Interviewer: What is the target?

Designer: A flavodoxin-like domain-containing protein from Eubacteriales, possibly just one domain of it.

Interviewer: And the site?

Designer: It spans strands, helices and loops. The effects we discuss come from computed structures, not measurements, and real binding may differ.

Interviewer: Here is the target: MLSKCFPAGKCTAAGRLGPGGDLFSIQVTDPYPSDWDECLSRANQERGENARPELVQNVENIGQYDTVFLGYPNWWYGVPMPLLTFLEENDLSGKQVYLFCSHGTGGLAQSVDLITEAAPDAVISDNIFDCYEEEASSSREEIISWVEEILSDE

And the starting minibinder, our first baseline: QLPPPRRKSLFFPPPSPQAEYLRLGRRLIREEIGGRGPVIVPPEPPENDDPEENEEAEEEFREFYEEYREEHGEDVDDPDEFYEAWQEYRRQ

This is the structural model for those sequences.
Amino acid sequence: MLSKCFPAGKCTAAGRLGPGGDLFSIQVTDPYPSDWDECLSRANQERGENARPELVQNVENIGQYDTVFLGYPNWWYGVPMPLLTFLEENDLSGKQVYLFCSHGTGGLAQSVDLITEAAPDAVISDNIFDCYEEEASSSREEIISWVEEILSDE
Amino acid sequence: QLPPPRRKSLFFPPPSPQAEYLRLGRRLIREEIGGRGPVIVPPEPPENDDPEENEEAEEEFREFYEEYREEHGEDVDDPDEFYEAWQEYRRQ
């Protein structure tokens, strides 16, 4: 499946990933548990403590990019706390940022506000792609159209 | 004084261990945006040794959330209060 193209370990090697584009997967030094209830509890604890989980690495030479696509799930009405660590440790000032979010019934919730607060000098586009997590696998054509629209406006 | 969004929950489901968000990000990279810049995705959840058990837990959580929302109004706006109720429910 996808582990063959973009295994988590390849993000740590050089900040370059996979064919055709640059992918960076945020990796925390203390991985989340695979048990659903334990992951749920830890995610909520991190939110309540306003934690900044430590990352394995950051993007090498983030300055070379003018445009960043930032993807995330809606965790507990916001974002996973490691995303905030990433935004604080990788300078997106002046860059055009496009968001894509998977969520349950809560939609985007506070995610855009949290991202904006963590990266106040980034240019966050109002053109946001979001989908229900259950529909992510059937949204391929919509995602492709969204990206093509963005790329054609350049 | 804005009214809360109708039919939208201020509450949302927790992270899924088989999080589908990486599939979304990988589609964008593999098919359309190569060379345009980094695609930043959240941590990949660990491999799940018992995906059926996690699916059952997630389904139960979703069902509890919908029932809770019906009892407390459609716009639940306190995640801590909801989570406390969920923990109490699970202890039964």
């Amino acid at each position: 499946m996808l582990s063959k193209c973009f295994p988590a370990g390849k993000c740590t090697a050089a900040g370059r990933l996979g064919p055709g584009g640059d992918l960076f997967s945020i990796q925390v030094t203390d991985p989340y548990p695979s048990d659903w209830d334990e992951c749920l509890s830890r995610a909520n604890q991190e939110r309540g403590e306003n934690a900044r989980p430590e990352l394995v690495q950051n993007v090498e030479n983030i300055g070379q990019y003018d445009t960043v696509f930032l993807g995330y799930p809606n965790w507990w009405y916001g974002v996973p706390m490691p995303l905030l660590t990433f935004l604080e440790e990788n300078d997106l000032s002046g860059k055009q940022v496009y968001l894509f979010c998977s969520h349950g019934t809560g939609g985007l919730a506070q995610s855009v506000d949290l991202i904006t607060e963590a990266a106040p000098d980034a240019v966050i586009s109002d053109n946001i792609f979001d989908c229900y997590e259950e529909e992510a696998s059937s949204s391929r054509e919509e995602i492709i159209s969204w990206v093509e629209e963005i790329l054609s406006d350049e | 004084q804005l009214p809360p969004p109708r039919r939208k929950s201020l509450f949302f489901p927790p992270p899924s261990p088989q999080a589908e968000y990486l599939r979304l990000g990988r589609r964008l990279i593999r098919e359309e945006i190569g060379g345009r810049g980094p695609v930043i995705v959240p941590p990949e959840p660990p491999e799940n040794d018992d995906p059926e058990e996690n699916e059952e837990a997630e389904e139960e959580f979703r069902e509890f959330y919908e029932e809770y929302r019906e009892e407390h109004g459609e716009d639940v706006d306190d995640p801590d209060e909801f989570y406390e109720a969920w923990q109490e429910y699970r202890r039964q």

The model cannot place this binder reliably, so its contacts are unknown. Does V to T at position 41, in its strand, reduce affinity?

Designer: Yes, predicted affinity seems to decrease. With neither version reliably placed, the reason is unclear.

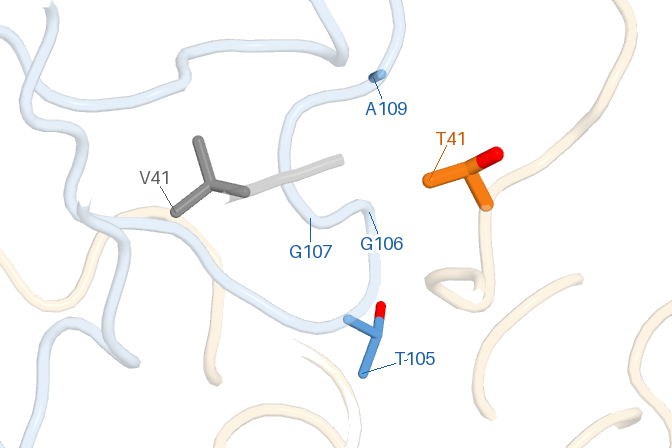
V41T near target T105 and G106, with old side chains gray, new ones orange and target residues blue. Here and below, any dashes link polar atoms that lie close in one sampled model; the text goes by what most predictions agree on, which may be fewer bonds.

Interviewer: Which way does binding move with F to W at position 12, in a binder loop?

Designer: Neither way, in the prediction. The larger ring leaves the placement uncertain.

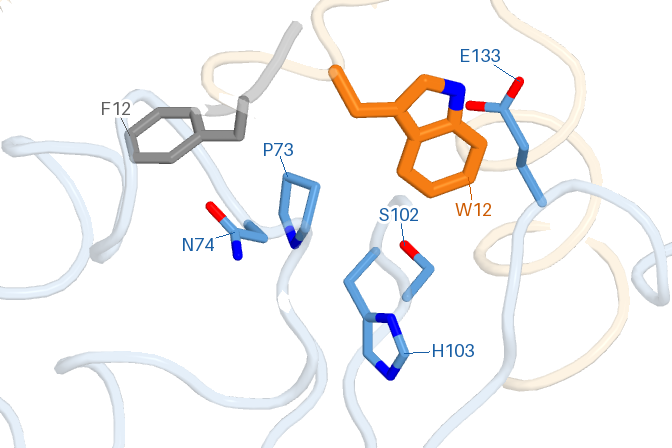
F12W near target P73, N74 and H103.

Interviewer: Is binding gained or reduced with E to Y at position 32, in the binder's first helix?

Designer: Neither; it is predicted to stay about the same. The tyrosine lies against target I144 and V147, but the baseline stands.

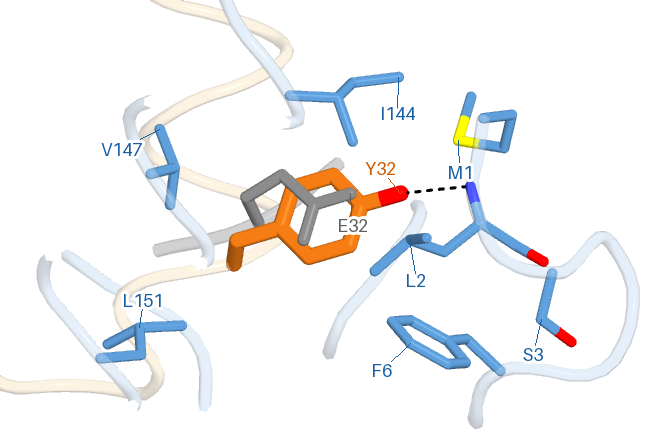
E32Y near target I144, V147 and L151.

Interviewer: Explain what E to I at position 32 does.

Designer: It leaves modelled binding essentially unchanged. Isoleucine meets the same target pair, so hydrophobic contact there seems insufficient alone.

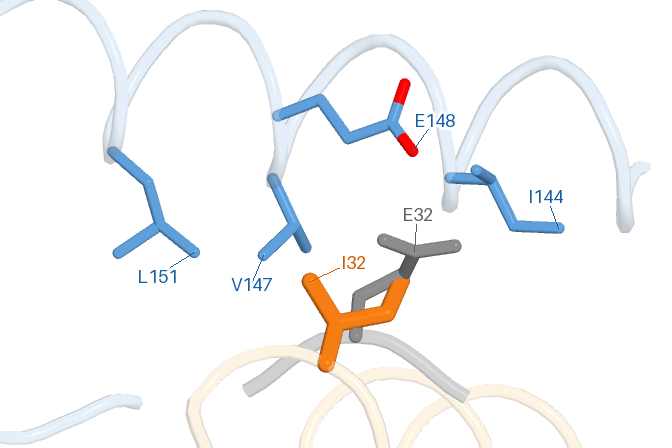
E32I near target I144, V147 and E148.

Interviewer: Do I to R at position 40 and V to I at position 41, both in the strand, reduce affinity?

Designer: Yes, computed affinity seems to fall. The pose stays unresolved, and neither mutation can be singled out.

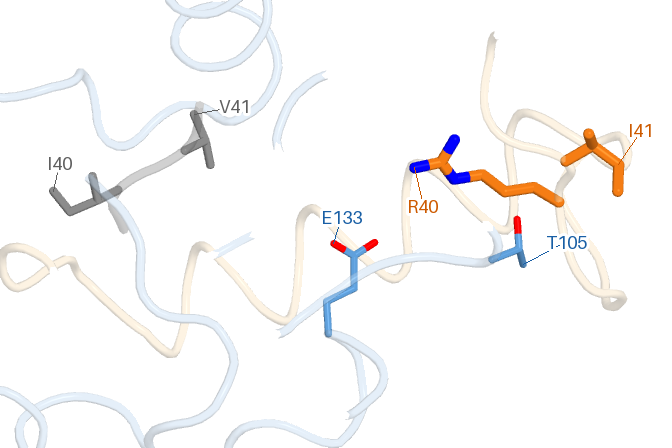
I40R and V41I near target T105 and E133.

Interviewer: What direction does binding take with N to D at position 48, in a loop?

Designer: No real change is predicted. The added charge does not settle the pose.

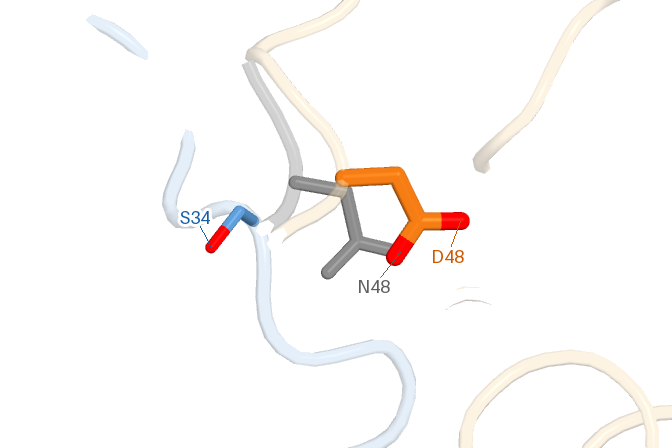
N48D near target S34.

Interviewer: Is binding gained or reduced with R to W at loop position 36?

Designer: Reduced, according to the model, though there are no dependable contacts to explain it.

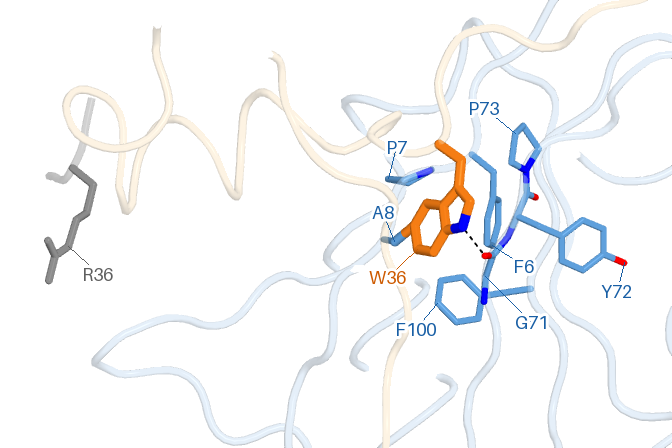
R36W near target F6, Y72 and F100.

Interviewer: What does P to A at position 42, just past the strand, do to binding?

Designer: It enhances predicted binding, and this mutant becomes the baseline. The binder now has a defined pose, with A42 against target Y72 and hydrogen-bonded, backbone to backbone, to target G71. Proline lacks an amide hydrogen and restricts the chain, so replacing it probably helps the backbones pair.

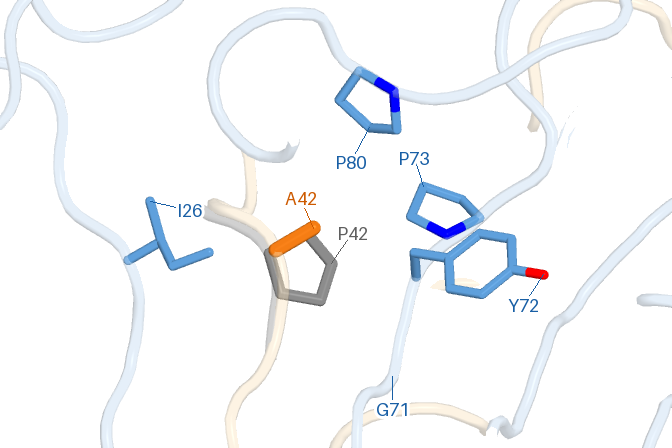
P42A near target G71 and Y72.

Interviewer: Next are E to Q at position 53 and N to E at position 54, in the second helix. E53 has no stable contact, while N54 rests on target W36 and hydrogen-bonds to the backbone of S34 and W36. Does affinity drop?

Designer: Yes, predicted affinity drops sharply, and the defined pose is lost. Glutamate cannot donate hydrogen bonds as asparagine does, which may matter, but the two mutations are not separated.

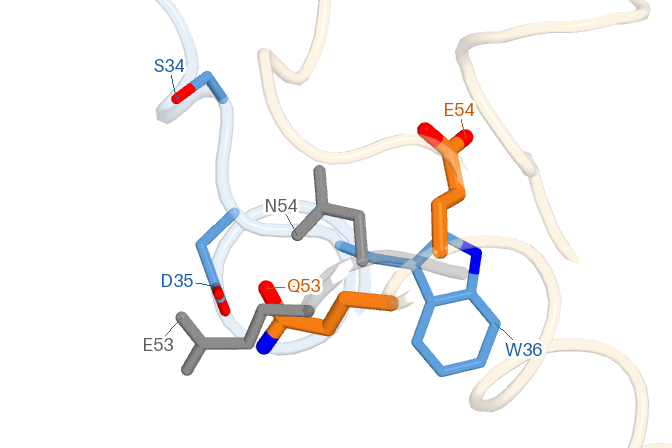
N54E and E53Q near target S34, D35 and W36.

Interviewer: Now P to V at position 14, E to T at position 31 and N to W at position 54. P14 grazes target W36 and E133, E31 has no lasting partner, and N54 holds the contacts just described. Which way does binding go?

Designer: Steeply downward in the model, again without a reliable pose. Both mutants that replace N54 fare badly, suggesting its small amide matters, though both carry other mutations.

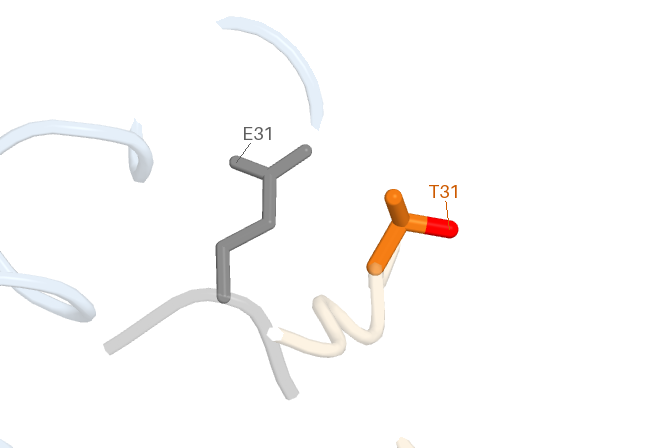
E31T, with no target residue close enough to draw.

Interviewer: Take F to W at position 11 and R to Y at position 90. F11 sits against target W76 and Y77, and R90 forms a salt bridge with target D37. Is binding gained or reduced?

Designer: Reduced, as predicted, and the placement becomes uncertain. Tyrosine cannot keep the salt bridge and tryptophan may crowd its neighbors; either could be responsible.

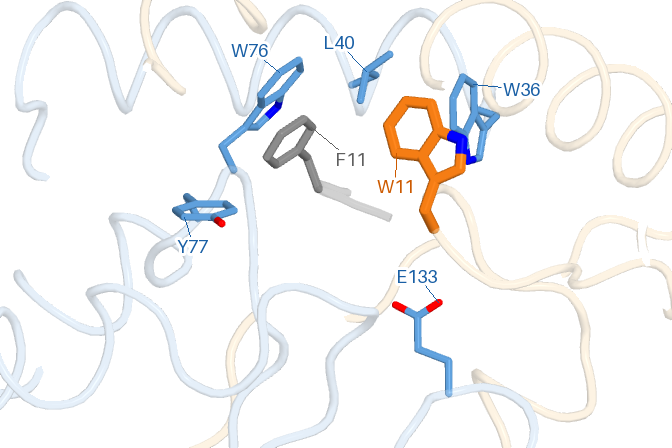
F11W near target W76 and Y77.

Interviewer: In the third helix, Y83 touches target L40, S41, N44 and W76 and hydrogen-bonds to S41. What does Y to F at position 83 do?

Designer: It leaves expected binding about the same. Phenylalanine keeps all four neighbors without the hydrogen bond, so the hydroxyl looks dispensable.

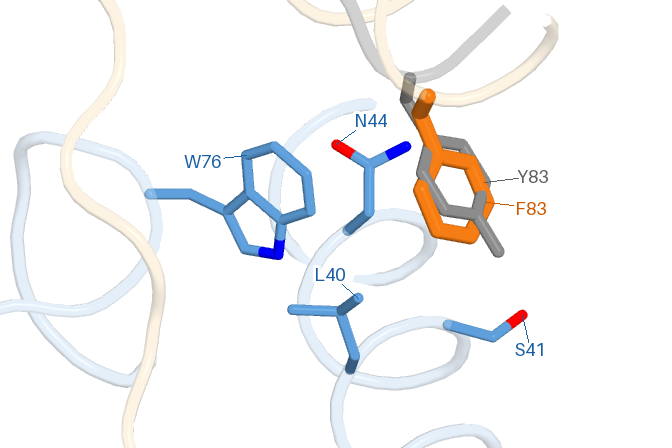
Y83F near target L40, S41, N44 and W76.

Interviewer: Y21, in the first helix, contacts target C101, S102, F129, C131 and A136. Does Y to N at position 21 reduce affinity?

Designer: No, predicted affinity seems steady. Asparagine touches target C131, E133 and A136 and hydrogen-bonds to the Y132 backbone, perhaps offsetting the lost ring.

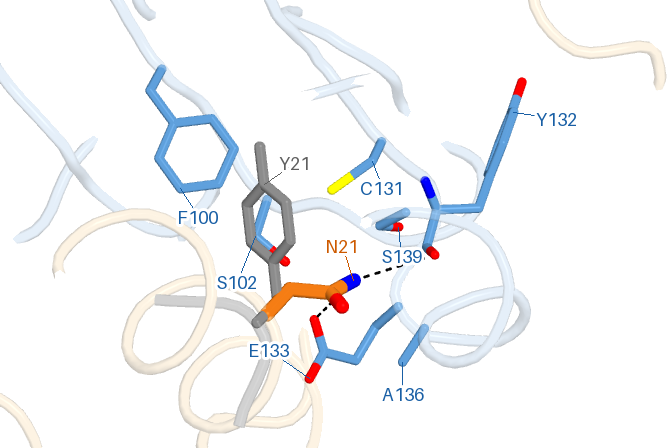
Y21N near target C131, Y132, E133 and A136.

Interviewer: Consider Q to H at position 18 and R to F at position 30. Q18 lies against target P73 and S102, and R30 against target G20 and G21. Which way does binding move?

Designer: The model shows little movement. The pose shifts, with H18 hydrogen-bonding to the backbone of target S34 and F30 meeting target D22 and L23. Contacts seem to be traded evenly.

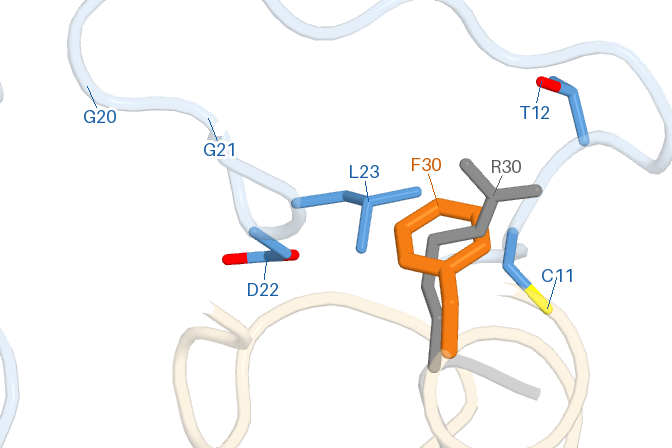
R30F near target G20, G21, D22 and L23.

Interviewer: Then E to Q at position 32, V to R at position 39 and V to I at position 41. E32 touches target V147, near the like-charged E148. The valines pair with the target backbone at D22, F24 and I26, and V39 also nestles against target L23, F69 and F100. Gained or reduced?

Designer: Predicted binding is reduced. Q32 touches target I144 and V147, while R39 and I41 switch backbone partners to target T67, F69 and G71. R39 forms a salt bridge with target D22 but leaves valine's hydrophobic patch. The displaced strand may be the cost, though no mutation is isolated.

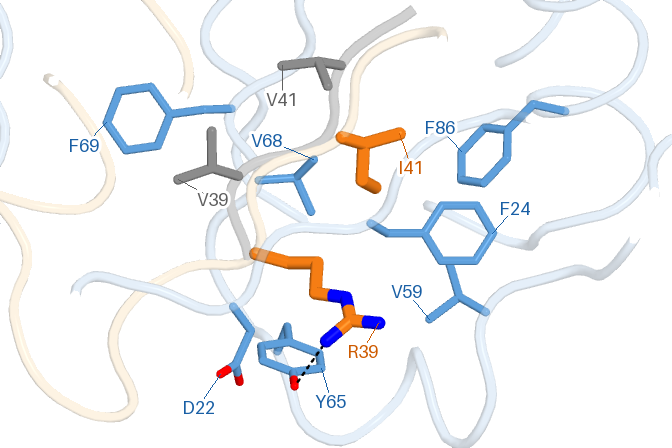
V41I and V39R near target D22, F24, Y65 and F69.

Interviewer: What do F to P at position 11 and Q to E at position 18 do? F11 still contacts target W76 and Y77, and Q18 target P73 and S102.

Designer: They enhance modelled binding, and both enter the baseline. The pose shifts: P11 touches target Y77 and makes backbone hydrogen bonds with T105 and G106, while E18 only brushes target E133. Binder L2 and P3 now reach target Y132. Proline may shape the loop favorably, but the credit belongs to the pair.

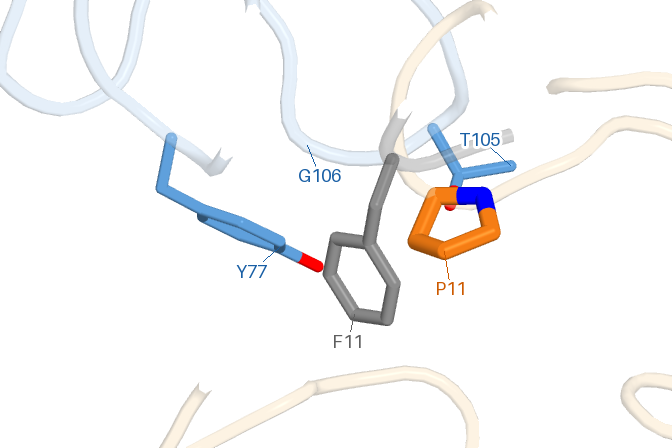
F11P near target Y77, T105 and G106.

Interviewer: F82, in the third helix, rests on target W76. Does F to V at position 82 reduce affinity?

Designer: No, predicted affinity seems to increase, so valine is kept. It still touches W76, and binder P11 now contacts that residue too, trading its bonds to target T105 and G106 for one to the W76 backbone. The smaller side chain may make room for the loop.

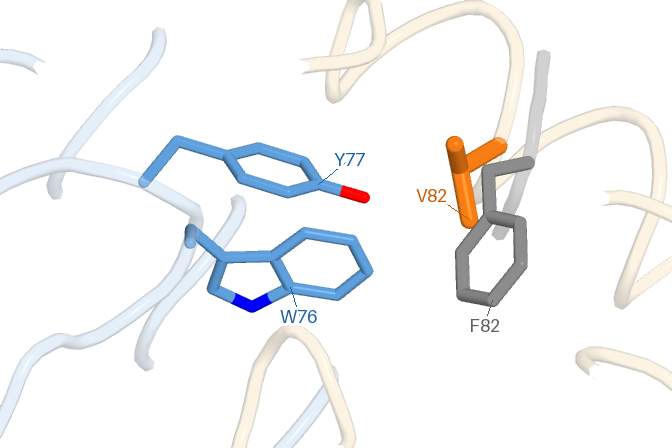
F82V near target W76 and Y77.

Interviewer: Now Y to F at position 21, N to S at position 48 and A to K at position 57. In this baseline, Y21 touches target Y72 and P73, and its backbone bonds to S102. N48 has no consistent contact, and A57 skims target W36. Which way does binding go?

Designer: Upward: predicted binding improves, and all three are kept. F21 settles among target F100, C101, S102, F129, C131 and A136, with a backbone bond to E133. S48 grazes target S34. K57 lies against target W36 and forms salt bridges with D35 and D37. Both the hydrophobic fit and the charge pairing could contribute.

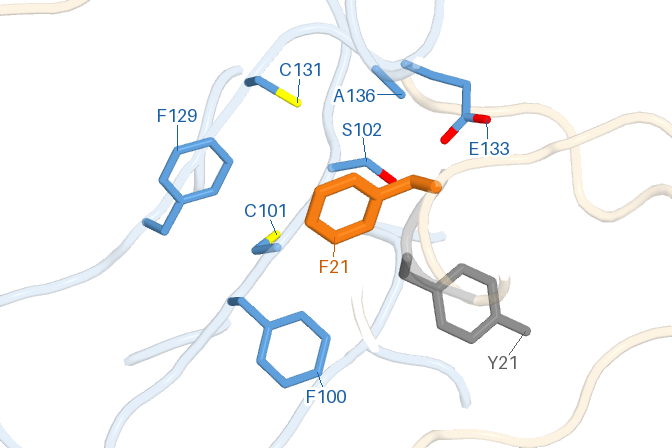
Y21F near target F100, F129, C131 and A136.

Interviewer: Which design is best overall?

Designer: That one, which combines P42A, F11P, Q18E, F82V, Y21F, N48S and A57K. It has a confidently modelled interface and is predicted to bind far better than the start.

Its sequence is: QLPPPRRKSLPFPPPSPEAEFLRLGRRLIREEIGGRGPVIVAPEPPESDDPEENEEKEEEFREFYEEYREEHGEDVDDPDEVYEAWQEYRRQ

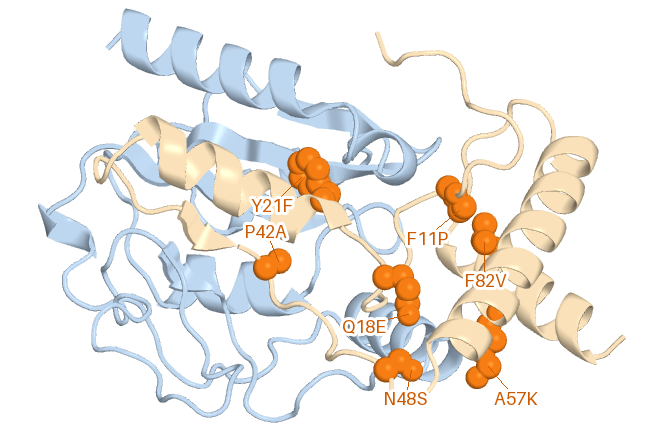
The final complex, with the target pale blue, the binder pale orange and side chains that differ from the start as orange spheres.

Interviewer: So what does this target want from a binder?

Designer: The predictions favor a hydrophobic strand at binder positions 39 to 41, followed by alanine at 42, pairing with the target backbone at D22, F24, I26, F69 and G71. In the first helix, nonpolar F21, L22 and I29 cover the region around target F69, Y72 and F100, although asparagine is tolerated at 21 in an earlier baseline.

Near target W76 and Y77, they favor proline at 11, a compact valine at 82 and an aromatic ring at 83. Around target W36, the best design has a hydrogen-bond donor at 54, with positive charges at 57 and 90 facing the neighboring aspartates.

The things to avoid are proline at 42 and, more tentatively because those mutations come in combinations, arginine in the strand, tryptophan at 11, and the loss of N54 or R90.